Biochemist: The target is a UspA domain-containing protein from Micrococcaceae.

Target sequence: MKDTTNPPRIVVGVDGSESSINALREAASLAKDLNGTVDAIAVWAAPTKRASYEAVGIGHFAEGAQQTIDQALQDAFANERPAHVHARVEQGSAAPILAEASRGARYLVVGRRGHGGLMGLVLGSVSAQSINQAHCPVIVVK

Starting minibinder: MSIISVFLTAPLTSRDIRDRLKKLGEAAARYFGELFKKHGYELAEASIYELNGKYVVEIVFRRPN

The two are predicted to dock like this:
């Protein structure tokens, strides 16, 4: 049972796709209605090829993820980011990272399809894995 | 058209879990329906099915543009 004296926390996965930006907007709106907060998370993975690490360094990929979430915040809110929306980047696989973040969260919000979505699928793979792995209800936004 | 879907999951346990999930789904539809109604969403669909070794309750809300 959730503690009613702590503001509810909503986690949203952001990959810069249109559906993830819609998910971010809906998460912010929902959190506002609940007097809660949003943890917006962009997830990045280091490339598996060693030459990519050596050529550009692993920090380059973290900076790319930061640019993605900054751009998504601009797309969602322009220059008026709500005070209750907090953003961060995490290294790893998106669904496990979002699932772990959902511990103690009121809701996990994801877009229906991300940049890596497959033709003909109703849900993207991150959305389907999140539904399976999350520790709270999952809200999918199209 | 905007679509929001709410997903709740439960482990596969016994045969009578499905009746309890139906009641959970009806309660969730009422709760989320009131929550999303402020933003113009209306209940469109609700279903229960199995996905990846779990029961899934899916509740779909739709808003006209």
């Amino acid at each position: 049972m959730k503690d009613t004296t702590n503001p509810p926390r909503i986690v949203v996965g952001v990959d810069g796709s249109e559906s993830s930006i819609n998910a971010l907007r809906e998460a912010a709106s929902l959190a506002k209605d609940l007097n809660g907060t949003v943890d917006a998370i962009a997830v990045w993975a280091a490339p598996t090829k060693r030459a990519s690490y050596e050529a550009v360094g692993i920090g380059h990929f973290a900076e790319g993820a930061q640019q993605t979430i900054d751009q998504a915040l601009q797309d969602a809110f322009a220059n008026e980011r709500p005070a209750h929306v907090h953003a961060r980047v995490e290294q790893g696989s998106a669904a496990p990272i979002l699932a772990e973040a959902s511990r103690g969260a009121r809701y996990l919000v994801v877009g229906r399809r991300g940049h890596g979505g497959l033709m003909g699928l109703v849900l993207g793979s991150v959305s389907a894995q999140s539904i399976n792995q999350a520790h709270c209800p999952v809200i999918v936004v199209k | 058209m905007s679509i929001i879907s709410v997903f709740l999951t439960a482990p596969l346990t016994s045969r009578d879990i499905r009746d309890r999930l139906k009641k959970l789904g009806e309660a969730a539809a009422r709760y989320f329906g009131e929550l999303f109604k402020k933003h113009g969403y209306e209940l469109a669909e609700a279903s229960i099915y199995e996905l990846n070794g779990k029961y899934v309750v899916e509740i779909v809300f739709r808003r006209p543009n």

Structural biologist: All structures and changes in binding here are computed predictions, not laboratory measurements.

Biochemist: What happens with F7→R and Y31→F in the binder?

Structural biologist: This mutant ranks far lower than the start. Originally, F7 lies against the target's I131 and V140, and Y31 hydrogen-bonds to target Y107. The mutant cannot be placed reliably. A charge in that hydrophobic patch is a plausible cause, though the substitutions aren't separated.

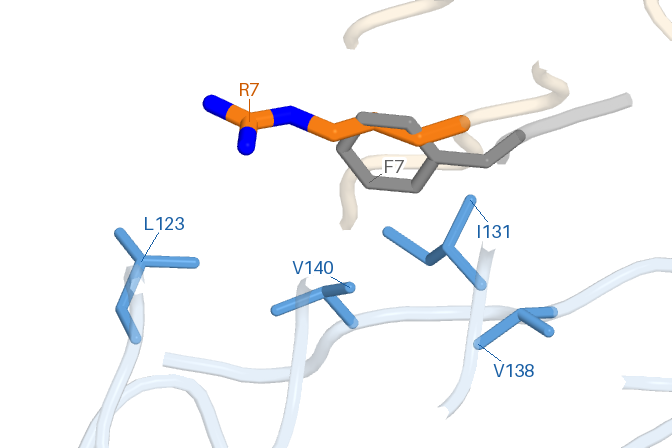
F7→R, with the old side chain gray, the new one orange, and target L123, I131, V138 and V140 blue. These views use one predicted model apiece and draw its polar contacts as dashes; the discussion ignores those that don't recur across predictions.

Biochemist: How about S5→D with K54→H?

Structural biologist: It is predicted to bind much worse, with no dependable position on the target. In the start, S5 pairs backbone to backbone with target V140, and K54 hydrogen-bonds to the backbone of target N132. Either substitution could be responsible.

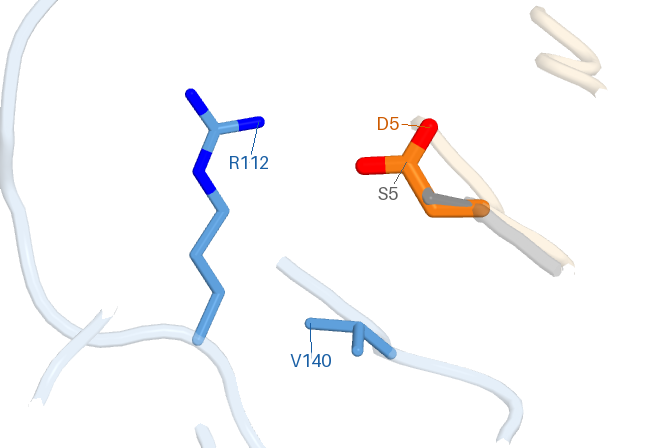
S5→D beside target R112 and V140.

Biochemist: And I3→L with G33→A?

Structural biologist: That mutant comes out ahead in the prediction and becomes the running best. Leucine keeps isoleucine's packing and backbone hydrogen bond with target K142, binder position 33 has no lasting target contact either way, and binder Y31 loses its hydrogen bond to target Y107. The contacts don't explain the gain, though alanine may steady the binder's helix.

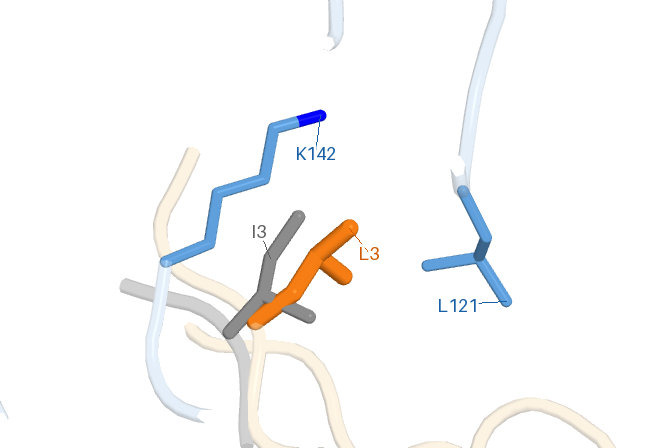
I3→L near target L121 and K142.

Biochemist: What does adding Y41→W and E42→T do?

Structural biologist: It ranks higher, so both carry forward. In this background, tyrosine and tryptophan at loop position 41 alike only graze target E26, and neither residue at strand position 42 steadily engages the target. The contacts offer no clear reason.

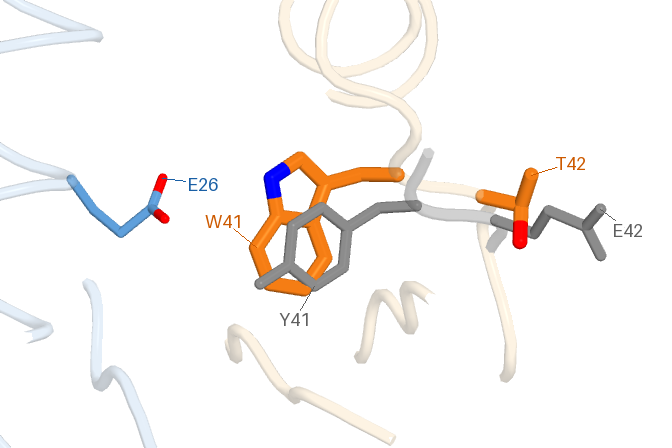
Y41→W and E42→T, shown with target E26.

Biochemist: What about L35→R with L51→E?

Structural biologist: This is a poorer predicted binder. On the binder's helix, L35 rests against target L30, whereas arginine just brushes target L34, and binder H39 stops packing against target D33. Binder position 51 only skims target N132, before and after. Losing hydrophobic contact along the helix may contribute.

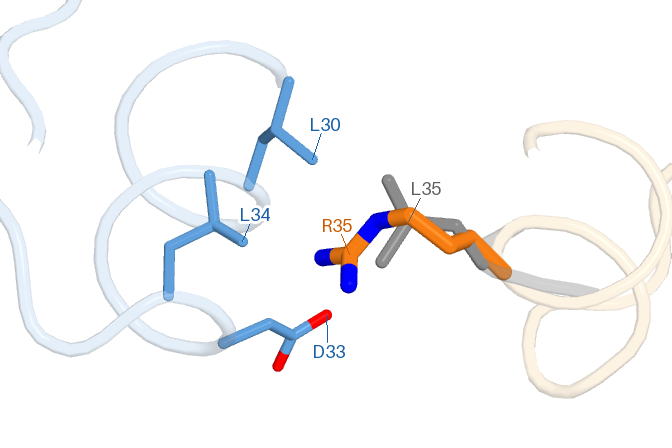
L35→R facing target L30, D33 and L34.

Biochemist: And F36→W alone?

Structural biologist: It is predicted to bind better and becomes the running best. Phenylalanine at this helix position scarcely reaches target L30, while tryptophan settles against target I139. Binder I4 and F32 also gain contact with I139, and I4 with target V141, although binder L35 leaves target L30. The larger ring seems to draw together a hydrophobic cluster on the target's strand.

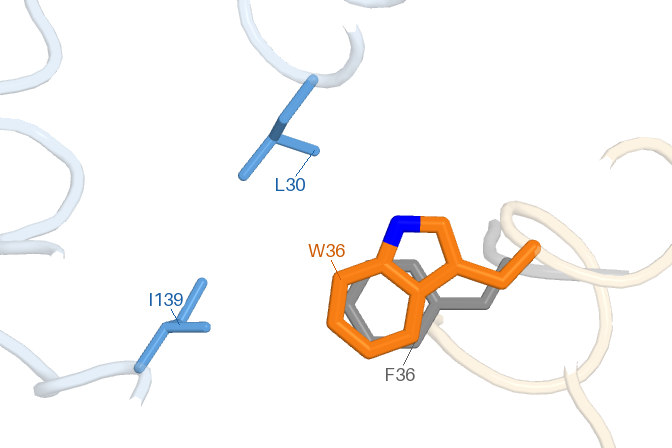
F36→W with target L30 and I139.

Biochemist: How does F32→E with H39→D fare?

Structural biologist: It falls far behind in the prediction, and no trustworthy complex emerges. In the running best, F32 covers target Y107 and I139, and H39 hydrogen-bonds to target D33. One new carboxylate would face a hydrophobic surface and the other a like charge, both probably unfavorable.

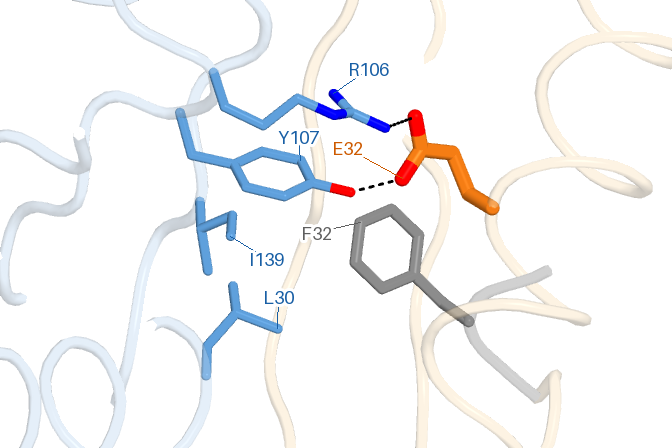
F32→E among target L30, R106, Y107 and I139.

Biochemist: What does L35→F do?

Structural biologist: It ranks much lower. Leucine now lies against target D33, and phenylalanine spreads across S29, L30 and D33 of that target helix. The added contact doesn't account for the drop; perhaps the ring is too bulky to sit comfortably between the helices.

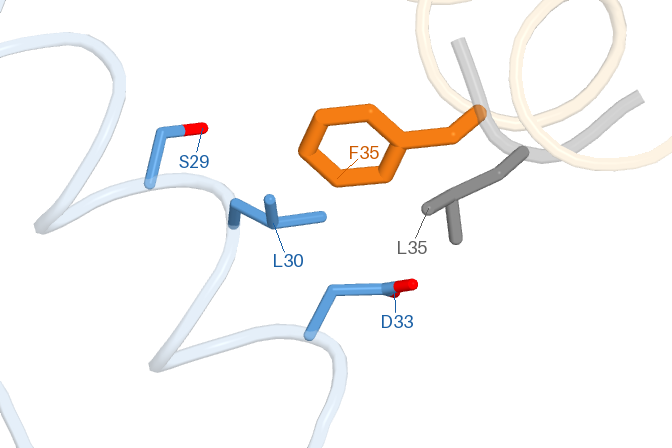
L35→F beside target S29, L30 and D33.

Biochemist: And W36→M?

Structural biologist: That is a far poorer predicted binder. Methionine gives up tryptophan's contact with target I139 and finds no steady replacement. The binder shifts, with F32 leaving target Y107 and I139 and L3 losing its backbone bond to target K142. New contacts, including binder V6 with target I139, apparently cannot make up for the large ring.

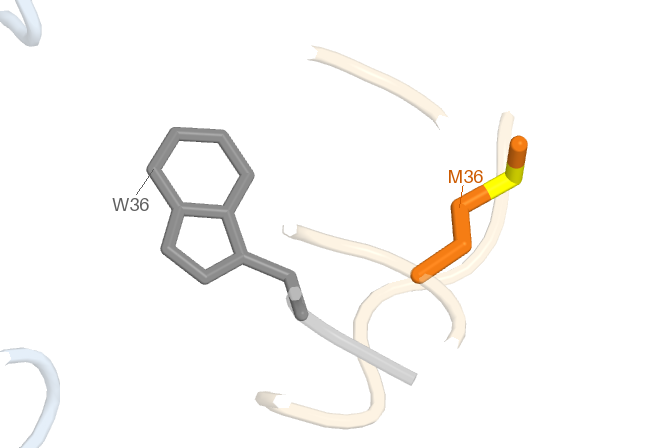
W36→M, with the old binder overlaid on the new pose and no target residue near enough to draw.

Biochemist: What about S5→M with W41→G?

Structural biologist: It ranks far lower, and its placement is uncertain. Beforehand, S5 makes its backbone bond to target V140 and W41 hardly meets target E26. Methionine might crowd the strand pairing, or glycine might loosen the binder's loop.

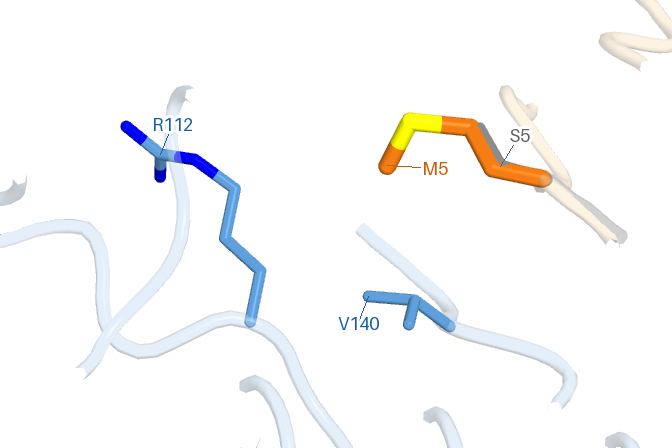
S5→M near target R112 and V140.

Biochemist: How about K38→R with N52→T?

Structural biologist: The prediction is about level, so the running best stays. Arginine preserves lysine's salt bridge from the helix to target D33. In the loop, threonine keeps the backbone hydrogen bond to target N132 and adds packing there, without evident benefit.

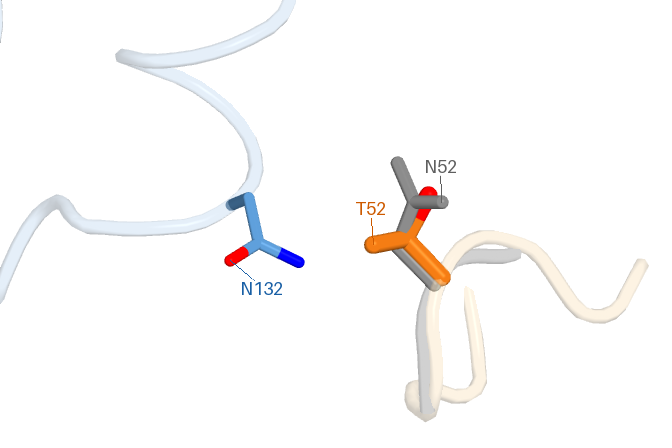
N52→T beside target N132.

Biochemist: What if W41→Y restores the tyrosine?

Structural biologist: It ranks about the same, and W41 is retained. Tyrosine hydrogen-bonds to target E26, which tryptophan only grazes, but binder I4 loses contact with target I139 and V141. These effects may cancel, and tryptophan itself doesn't appear essential here.

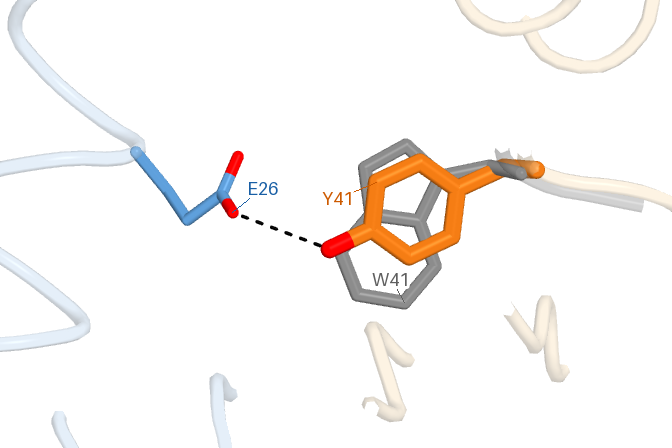
W41→Y next to target E26.

Biochemist: And L3→M with V6→W?

Structural biologist: Predicted binding is essentially unchanged, and neither is kept. Methionine holds leucine's contacts with target K142 and also reaches target R112 and L121. Further along the strand, tryptophan lies against target P137 and I139, where valine makes only glancing contact with the target. Binder F32 loses target I139, which may offset those additions.

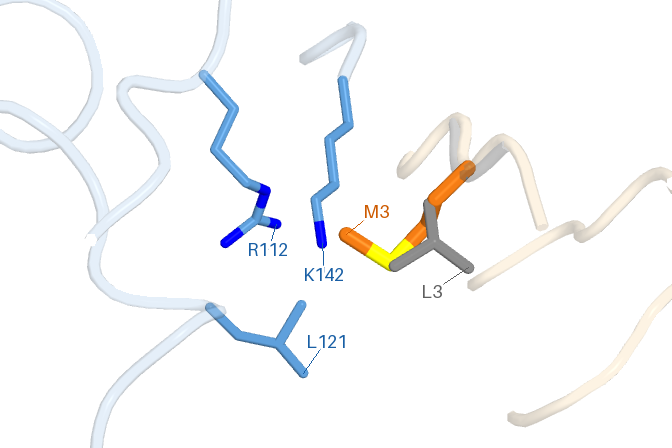
L3→M with target R112, L121 and K142.

Biochemist: What comes of W36→F with H39→L?

Structural biologist: The mutant is predicted to bind far worse. Phenylalanine contacts target L30 instead of I139, and binder I4 and F32 lose I139 too. Leucine trades histidine's hydrogen bond to target D33 for packing against target L30 and D33. The earlier F36→W result suggests that losing tryptophan explains at least part of the drop.

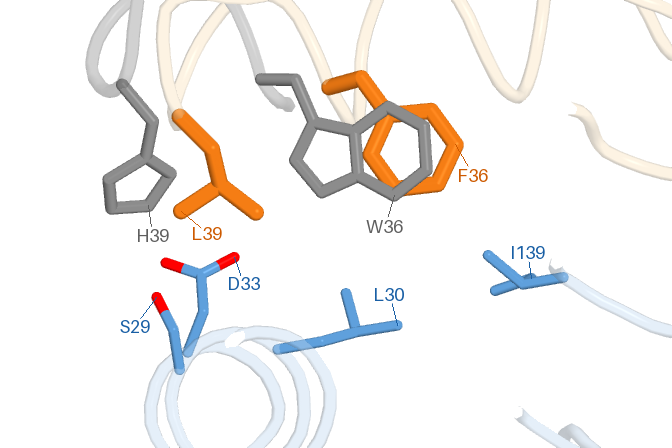
H39→L and W36→F with target S29, L30, D33 and I139.

Biochemist: How does I4→R with F7→W do?

Structural biologist: It comes out far behind in the prediction. Arginine forms a salt bridge with target E26 but abandons isoleucine's contacts with target I139 and V141. Binder R63 loses its own bridge to E26, and binder L3 its backbone bond to target K142. Tryptophan retains F7's contacts, so I suspect position 4, though extra bulk at 7 could also matter.

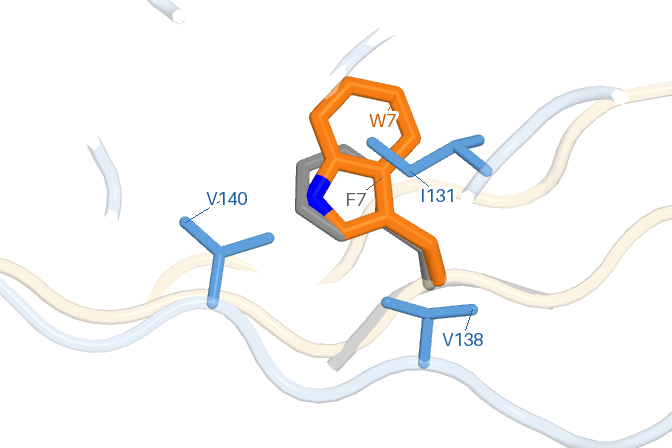
F7→W against target I131, V138 and V140.

Biochemist: And F7→Y with Y31→F?

Structural biologist: This one ranks much lower. Tyrosine keeps the packing with target I131 and V140 and the backbone bond to target V138. Binder position 31 goes from marginal contact to resting on target R106, Y107 and P137. However, binder W36 loses target I139, and K38 its salt bridge to target D33. Either a buried hydroxyl or a nudged helix might be responsible.

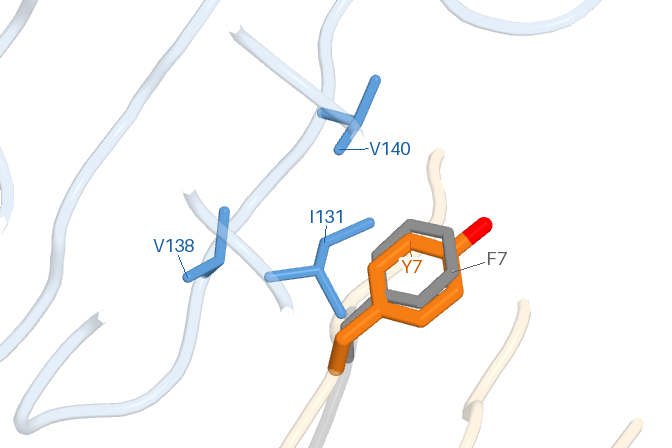
F7→Y beside target I131, V138 and V140.

Biochemist: What about W36→E?

Structural biologist: It is a poorer predicted binder. Glutamate has no steady target contact where tryptophan meets I139. As with methionine, binder F32 leaves target Y107 and I139, and L3 loses its backbone bond to target K142. Since uncharged methionine fares worse still, the missing ring probably matters more than the charge.

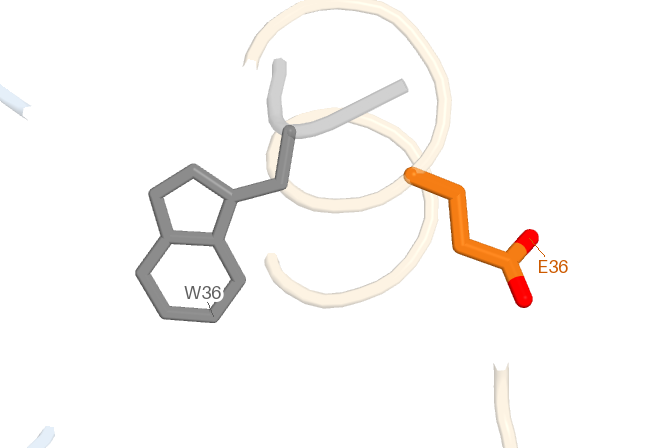
W36→E, with the old binder superimposed on the new pose and no target residue close enough to show.

Biochemist: And L35→I with N52→L?

Structural biologist: It roughly ties with the running best, which stays. Isoleucine only brushes target L30, D33 and L34, where leucine presses against D33. At binder position 52, leucine keeps the backbone bond to target N132 and adds packing with target A128 and N132. The pair appears tolerated.

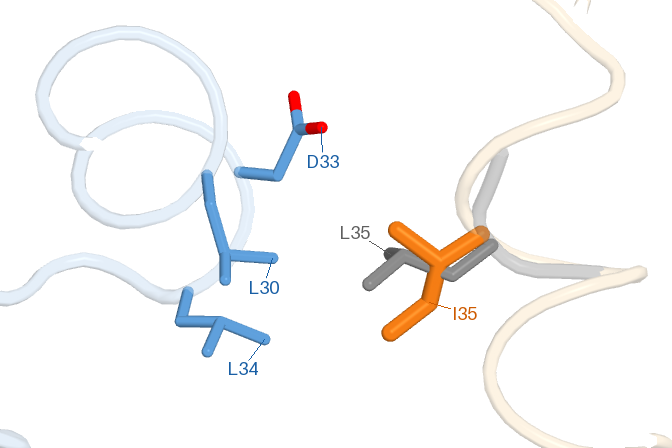
L35→I near target L30, D33 and L34.

Biochemist: Which design is best overall?

Structural biologist: The one carrying I3→L, G33→A, F36→W, Y41→W and E42→T, which is predicted to bind far better than the start and has a confidently modelled interface.

Final sequence: MSLISVFLTAPLTSRDIRDRLKKLGEAAARYFAELWKKHGWTLAEASIYELNGKYVVEIVFRRPN

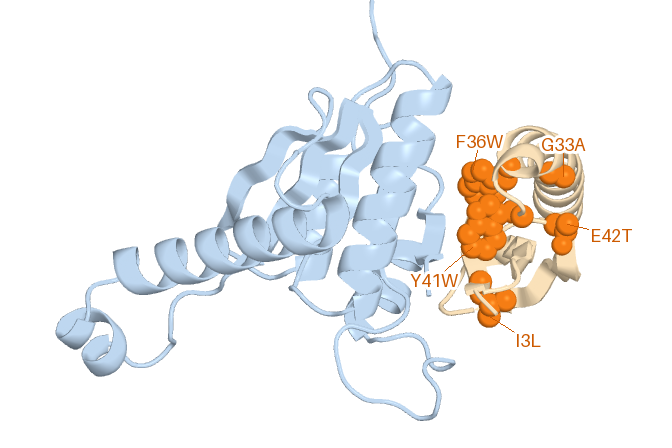
The whole final complex, with the target pale blue, the binder pale orange, and side chains that differ from the start as orange spheres.

Biochemist: So what does this target want from a binder?

Structural biologist: The predictions favor a binder strand whose backbone at positions 3, 5 and 7 pairs with target K142, V140 and V138. Hydrophobic side chains surround that pairing: binder I4 on target I139 and V141, F7 on target I131 and V140, and L8 on target P137. From the binder's helix, they favor aromatic F32 over target Y107 and I139 and, most clearly, tryptophan at 36, which outranks phenylalanine, methionine and glutamate.

Polar contacts line the edges: binder K38 and H39 with target D33, R63 with target E26, and N52 and K54 with target N132. Binder position 35 seems to suit leucine or isoleucine, and 38 either lysine or arginine, while 3, 6, 41 and 52 allow some variation.

The predictions disfavor phenylalanine at binder position 35. Charges at 4, 32 or 35 and replacements of S5, F7 or H39 also look risky, though that evidence comes from paired substitutions. Extra contacts alone don't ensure a higher rank, and preserving the cluster around target I139 appears the safer course.